# Mutating a minibinder against a sigma-70 region 2 domain-containing protein

A surface that mixes greasy and polar groups asks a binder to cover the former without stranding the latter away from water. The site studied here, on an RNA polymerase sigma-70 region 2 domain-containing protein from unclassified Gemmatimonadota, posed this problem across helices and a connecting loop, where tryptophans and leucines lay among threonine, glutamine and charged side chains. All structures and outcomes described here were computed, and none comes from a binding measurement.

Target sequence: MRTSEPCDTAGNPEVPDASLVARIATKRDRQALDLLYRRHGGALYDVALGIVPDPVEARRSVAWVFRQAWRTPALFGSTLVPVSAWLVELTRTDACARARNHRSNGNGQIRQAETSRDGVAQRRRAEP

Starting binder: SELLEKFEKLLKKIIKFAKTLKIYQLKSLIKLLIRELKKRGASEEEIRYFKRMFRKKKRKYRQ

Structure prediction before any mutation:
Amino acid sequence: MRTSEPCDTAGNPEVPDASLVARIATKRDRQALDLLYRRHGGALYDVALGIVPDPVEARRSVAWVFRQAWRTPALFGSTLVPVSAWLVELTRTDACARARNHRSNGNGQIRQAETSRDGVAQRRRAEP
Amino acid sequence: SELLEKFEKLLKKIIKFAKTLKIYQLKSLIKLLIRELKKRGASEEEIRYFKRMFRKKKRKYRQ
Repeated sequence: MRTSEPCDTAGNPEVPDASLVARIATKRDRQALDLLYRRHGGALYDVALGIVPDPVEARRSVAWVFRQAWRTPALFGSTLVPVSAWLVELTRTDACARARNHRSNGNGQIRQAETSRDGVAQRRRAEP
Repeated sequence: SELLEKFEKLLKKIIKFAKTLKIYQLKSLIKLLIRELKKRGASEEEIRYFKRMFRKKKRKYRQ
């Protein structure tokens, strides 16, 4: 069952994300996690790539986020915050951390922080 | 209230989840939560209470 139906429920877009998270939390339903990934993974990758322009690190950020959904589904199961919003924000924060480590490992030039690399405009470059 | 209870439970989960994250990542998650709470009709008073709860827990987080 775990790997026998690569798309057994993928054609059911009406299943709410919150229901998938609840299945992970209550039943450890791996297929629910897979469906969340199939549904959101591409968009999350694009978000991560815009922050850490390294395909390997961007994929790792997405993988990290889904690992958190698997390990701590209760965080994602609140009705107060859409699951997709959690996924996006966690991806952004992880990608930012990876981008900072990449600068530290590489040369640190991207830190001159005058550029809004995360593209959220906001910014915080936050001058702490 | 029931909404405020849900907020407090979610804040506890965020703090517990984020203890391996940097503080700026935690703040980003809290901003998201406040934004969503406003969308769901949380009153200004409820938002202020939530922010006070976060400040208290943030002090312990940084310990």

The 63-residue binder faced the target with its first two helices and the loop between them. All mutations were in the binder, and every residue numbered 64 or higher belongs to the target. Each design was built on and compared with the best so far, called the reference, which was initially the starting binder.

## Design 1: Q25E+S28A

In the binder's second helix, Q25 lay against target T93 and hydrogen-bonded to its backbone, while S28 bonded to target E89. Mutating both gave a predicted loss. No reliable binding mode emerged. Glutamate may have been unwelcome near the acidic E89 and D94, and alanine has no hydroxyl, but the two effects were not separated.

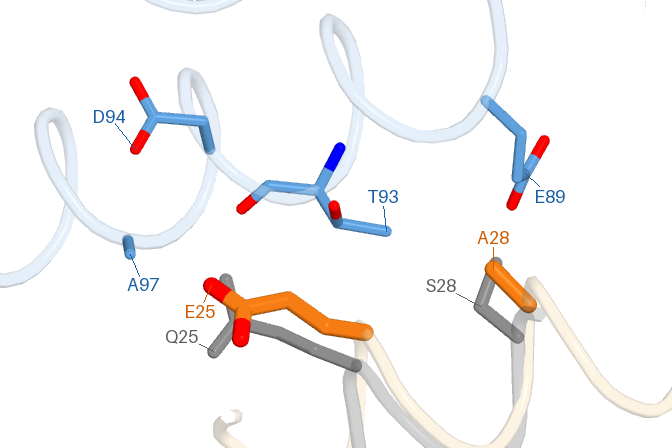
Q25E+S28A near target E89, T93, D94 and A97, with old side chains in gray, new ones in orange and target residues in blue. The close-ups each come from a single predicted structure, whose polar contacts are dashed; the text counts only contacts that most of the models share.

## Design 2: L29N+L32N+E36M+R40A

Along the same helix, L29 and L32 both covered target W86 and E89, E36 touched V81 and P82, and R40 bonded to the backbone of T79 and L80. The predicted loss was large, and the binder could not be placed with confidence. Putting polar amides in place of leucines against a tryptophan was a plausible cause, though the other mutations may have contributed.

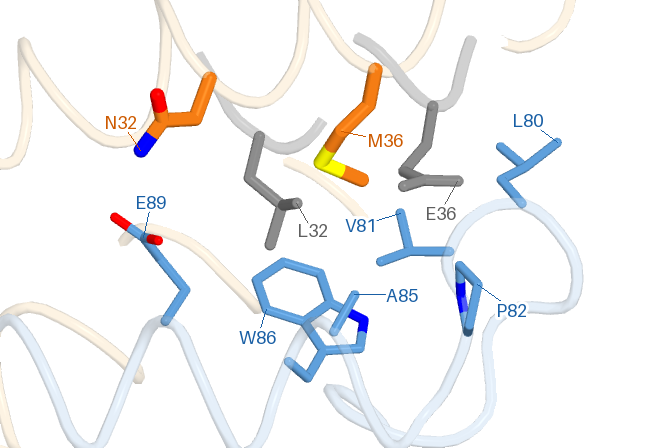
L32N and E36M beside target V81, P82, A85, W86 and E89.

## Design 3: L3F+K13I+L29V+E36L

In the first helix, L3 grazed target L80 and K13 rested on A74. In the second, L29 contacted W86, E89 and L90, and E36 met V81 and P82. A predicted loss followed, with the pose uncertain. Valine may have been too short at position 29, although no individual mutation could be blamed.

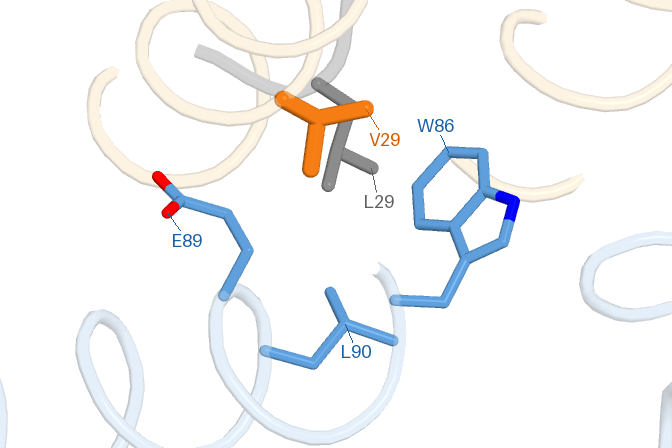
L29V facing target W86, E89 and L90.

## Design 4: F17N

F17, in the first helix, lay against target W64, Q68, L75 and L90. Replacing it produced a predicted gain, and this design became the reference.

N17 touched T72 instead. Binder L21 reached L90 and Y24 moved from R100 to T93, while Q25 lost its backbone hydrogen bond. Removing the bulky ring may have let neighboring residues settle more favorably, despite the hydrophobic contact given up.

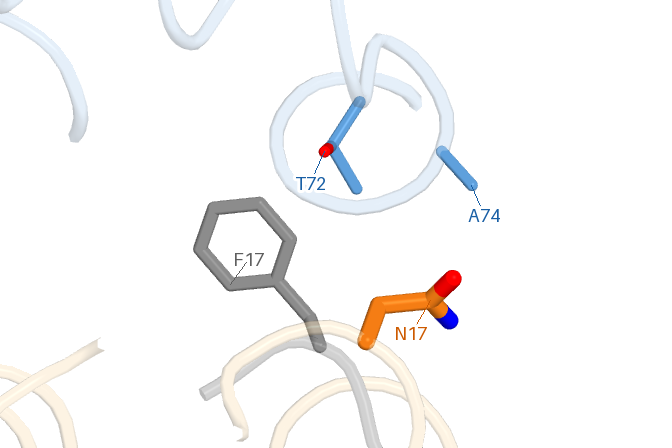
F17N near target T72 and A74.

## Design 5: K13Y+I14A+Y24R+E36D

Binder K13 brushed target A74, I14 sat on L75 and W86, Y24 covered T93 and A97, and E36 touched V81. Together the mutations brought a large predicted loss. No dependable pose remained to inspect, but alanine probably left a hydrophobic patch poorly covered, and arginine may have been repelled by target R100.

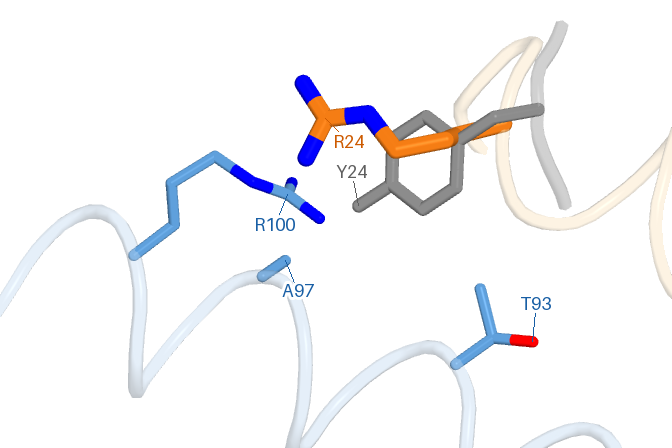
Y24R near target T93, A97 and R100.

## Design 6: K6R+Q25A

Binder K6 leaned on target L80, and Q25 on T93. The prediction was essentially unchanged, so neither mutation was kept. R6 added a hydrogen bond to T79. A25 scarcely reached T93, but binder S28 now bonded to it, while L21 lost L90. These small changes may have offset one another.

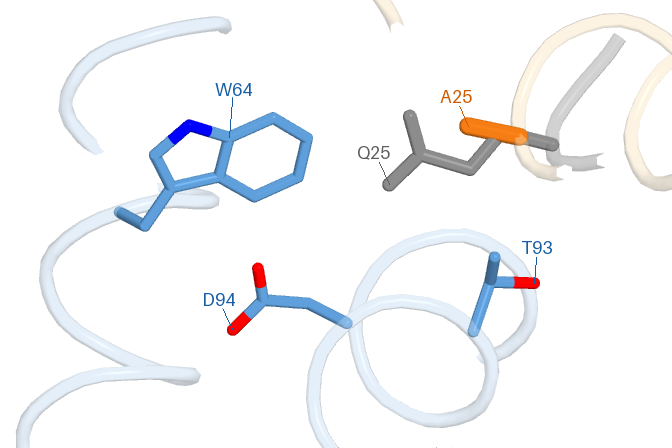
Q25A near target W64, T93 and D94.

## Design 7: L21Y+L29M

L21, in the binder's loop, contacted target W64 and L90, while L29 touched W86, E89 and L90. The pair yielded a predicted gain and was carried forward.

Y21 spread over W64, Q68 and L75, much of the surface F17 had once covered, and hydrogen-bonded to T72. M29 kept W86 and L90. Tyrosine seemed suited to this mixed patch, offering a ring for the nonpolar groups and a hydroxyl for the threonine, though its share of the gain was not isolated.

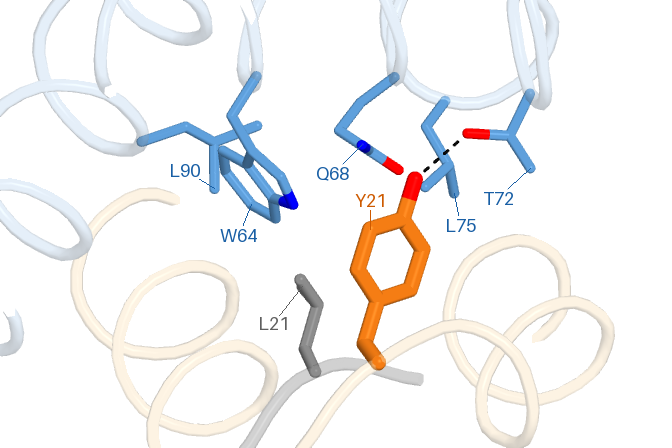
L21Y among target W64, Q68, T72, L75 and L90.

## Design 8: F7Q+Y21L+L32F+L33M

Binder F7 touched target L80, and Y21 occupied the patch between W64 and T72. L32 lay across V81, A85, W86 and E89, with L33 also on W86. The result was a large predicted loss and no credible pose. Leucine removed the ring and hydroxyl at position 21, while the new side chains at 32 and 33 may have crowded W86.

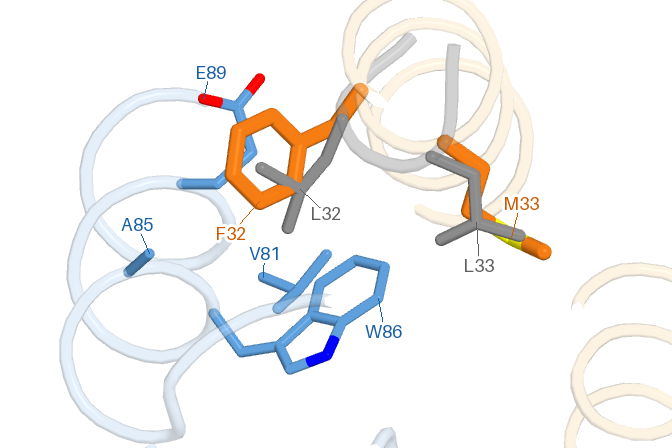
L32F and L33M around target V81, A85, W86 and E89.

## Design 9: Y21F+L33A

The ring of Y21 lay on target W64, Q68 and L75, its hydroxyl bonded to T72, and L33 met W86. Trimming both side chains led to a predicted loss. F21 contacted W64, L75 and L90 but made no bond to T72, and A33 left W86 and only skimmed V81. Either missing interaction could have accounted for the result.

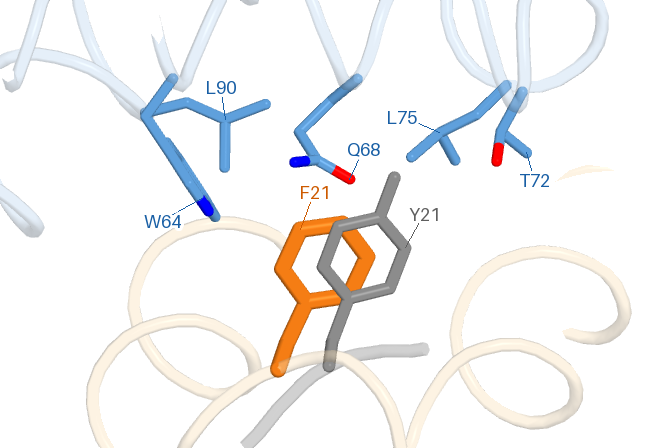
Y21F among target W64, Q68, T72, L75 and L90.

## Design 10: E36V

E36, late in the second helix, rested on target V81. Valine made no appreciable difference to the prediction and was not retained. It touched the same residue, which suggested that removing the charge without extending the contact offered little.

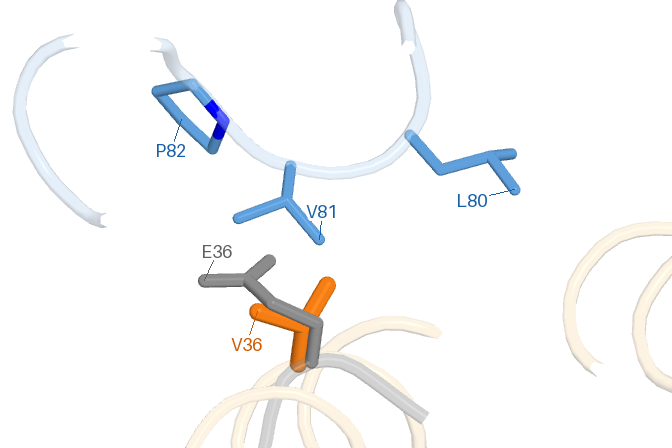
E36V beside target L80, V81 and P82.

## Design 11: K31R+E36Y

Binder K31 had no persistent target contact, and E36 reached only V81. This design registered a predicted gain and replaced the reference.

Y36 extended over V81, P82 and A85, and binder L10 regained contact with L80. Since R31 stayed clear of the target, the likelier contributor was the broad ring covering these small nonpolar residues, although it was not tested alone.

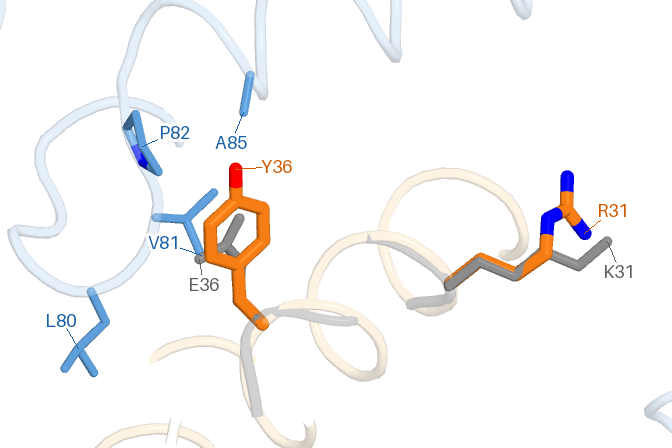
E36Y+K31R with target L80, V81, P82 and A85.

## Design 12: L10W+I14Q+Y21T+F54Q

Binder L10 touched target S78 and L80, and I14 touched L75 and W86. Y21 lay on W64 and L75 and bonded to Q68 and T72, whereas F54, in the third helix, made no lasting contact. A large predicted loss resulted, with no well-defined pose. Stripping nonpolar cover from L75 was one possible cause, alongside crowding by tryptophan or disturbance of the binder's fold.

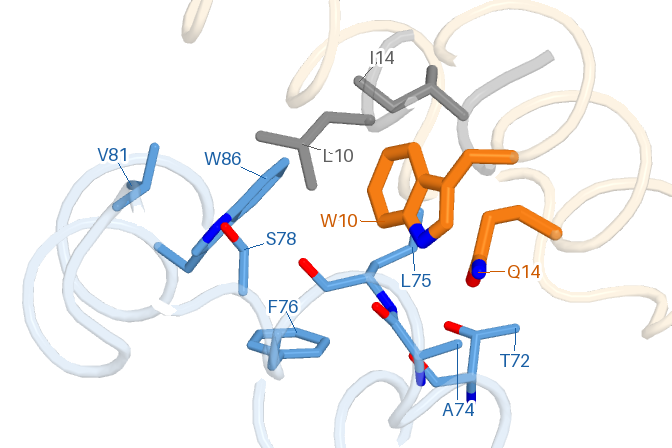
L10W and I14Q near target A74, L75, F76, S78 and W86.

## Design 13: M29I

Binder M29 pressed against target W86 and L90. With isoleucine the prediction stayed level, and methionine was retained. I29 kept both partners, although the pose shifted and binder S28 traded its hydrogen bond to E89 for simple contact. The position apparently accepted differently shaped hydrophobic side chains of similar size.

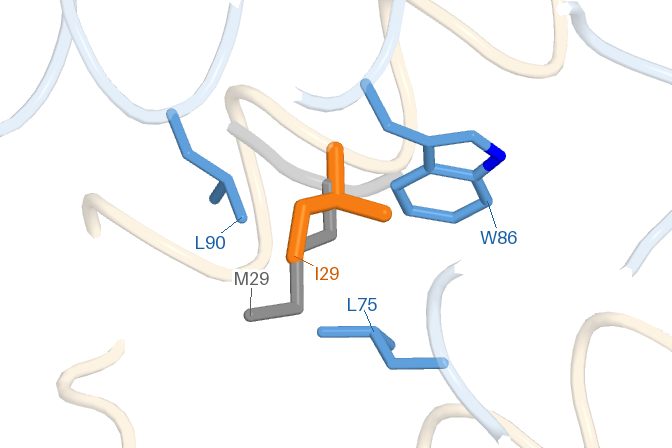
M29I facing target L75, W86 and L90.

## Design 14: L10N+T20Y+K22P+S28A

Binder L10 lay on target S78 and L80, T20 just reached Q68 and R71, K22 had no stable contact, and S28 bonded to E89 and T93. The combination gave a predicted gain and became the reference.

N10 hydrogen-bonded to S78. Y20 lay against R71 and T72, and its backbone bonded to Q68. P22 grazed W64 and may have stiffened the loop, while A28 fitted against E89 and T93. Binder Q25 gained a bond to the L90 backbone, as K6 and F7 left L80 and I14 left W86. No single mutation could be credited, but the hydroxyl of S28 was evidently dispensable in this setting.

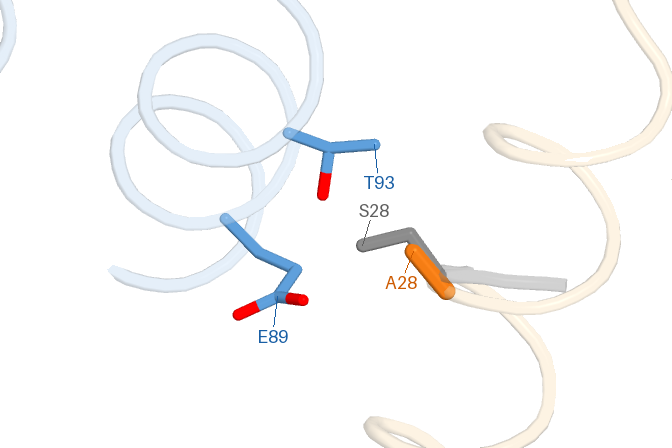
S28A beside target E89 and T93.

## Design 15: Y24N

Y24, near the start of the second helix, covered target T93 and A97. The mutation was neutral in the prediction and was not adopted. N24 kept T93 but lost A97, implying that the ring's extra reach mattered little.

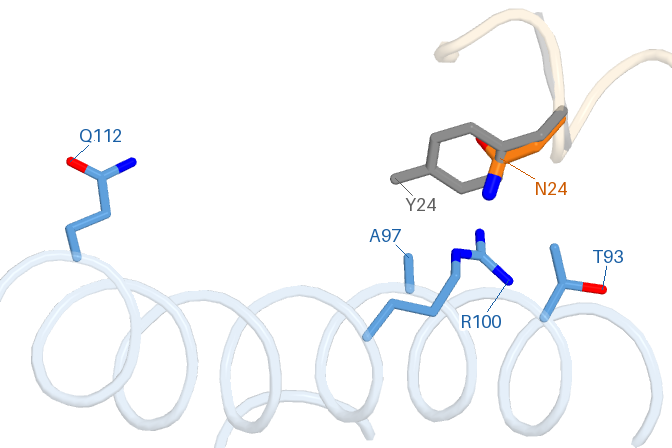
Y24N near target T93, A97, R100 and Q112.

## Design 16: Y21W+L33M

Binder Y21 contacted target W64, Q68, T72 and L75 and bonded to T72, while L33 sat on W86. This pair incurred a large predicted loss.

W21 reached L90 and bonded to Q68 instead of T72. Its neighbor Y20 lost R71, T72 and its backbone bond to Q68, whereas M33 still touched W86. The larger indole probably displaced the end of the first helix, though a cost from methionine could not be excluded.

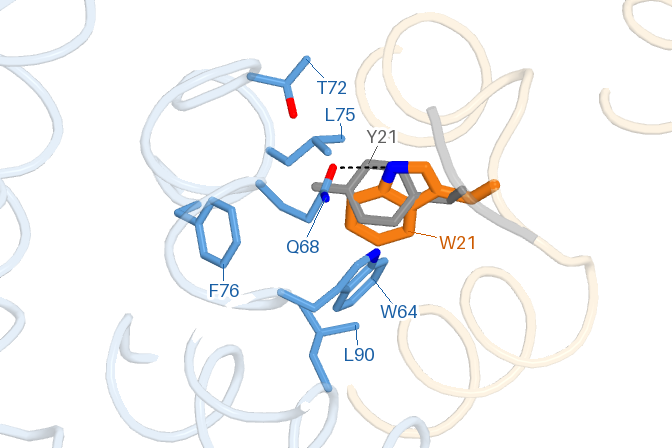
Y21W among target W64, Q68, T72, L75, F76 and L90.

## Design 17: L37F

L37, in the second helix, made a leucine-to-leucine contact with target L80. Phenylalanine caused a predicted loss. F37 had no consistent target contact, and binder F7 returned to L80. The rigid ring presumably could not fit where leucine had, and F7 did not make up the difference.

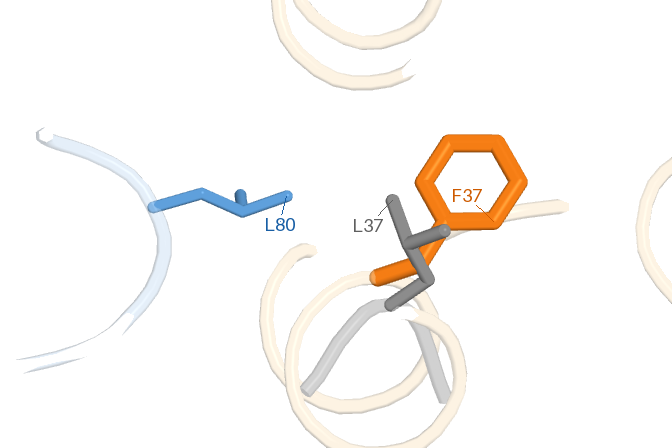
L37F near target L80.

## Design 18: K19E

K19, in the first helix, had no regular partner on the target. Reversing its charge left the prediction much as it was, and lysine was kept. E19 likewise stayed out of the interface, which probably explained the indifference.

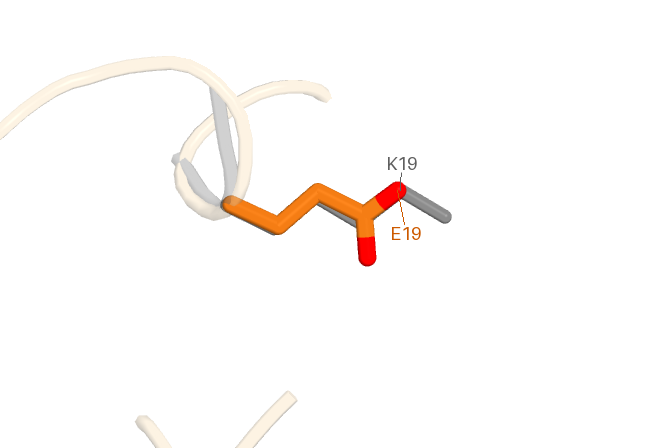
K19E, with no target residue close enough to be drawn.

## Design 19: Q25F

Binder Q25 lay among target W64, L90 and T93 and hydrogen-bonded to the L90 backbone. For phenylalanine, the predicted loss was large.

F25 kept W64 and L90 but lost T93 and the hydrogen bond. Binder Y20 also lost T72 and its bond to Q68. Because alanine had been tolerated here earlier, alongside K6R, excess bulk disturbing the neighboring residues was a likelier explanation than the missing amide alone.

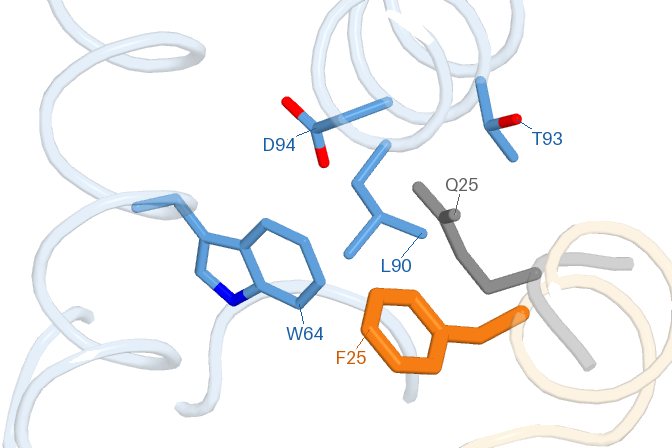
Q25F among target W64, L90, T93 and D94.

## The best design

Design 14 was the best overall, with a confidently modelled interface and a large predicted gain over the starting binder. It carried L10N+F17N+T20Y+L21Y+K22P+S28A+L29M+K31R+E36Y.

Final binder: SELLEKFEKNLKKIIKNAKYYPIYQLKAMIRLLIRYLKKRGASEEEIRYFKRMFRKKKRKYRQ

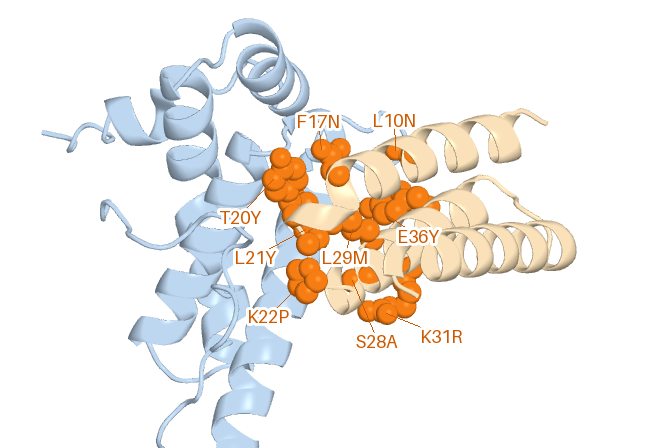
The final complex, with the target in pale blue, the binder in pale orange and side chains that differ from the start as orange spheres.

## What the predictions favored

Around target W64, Q68, T72 and L75, the predictions favored tyrosine at binder position 21, with its hydroxyl bonded to T72. It was flanked by a small polar residue at 17, tyrosine at 20 and a slender glutamine at 25. The large predicted losses with Y21W+L33M and Q25F both disrupted Y20's contacts, arguing against further bulk here.

Target L75, W86 and L90 were best covered by medium-sized hydrophobic side chains: isoleucine at 14, methionine or isoleucine at 29, and leucine at 32 and 33. Every design that made one of these polar or much smaller showed a predicted loss, although each included other mutations.

Along the target loop and the start of the following helix, the favored arrangement was asparagine at 10 beside S78, leucine rather than phenylalanine at 37 against L80, and tyrosine at 36 over V81, P82 and A85. Alanine sufficed at 28, and positions 19 and 24 tolerated change. Overall, the predictions favored aromatic rings only where there was room for them, with aliphatic side chains over the hydrophobic center and hydrogen-bonding groups at its edges.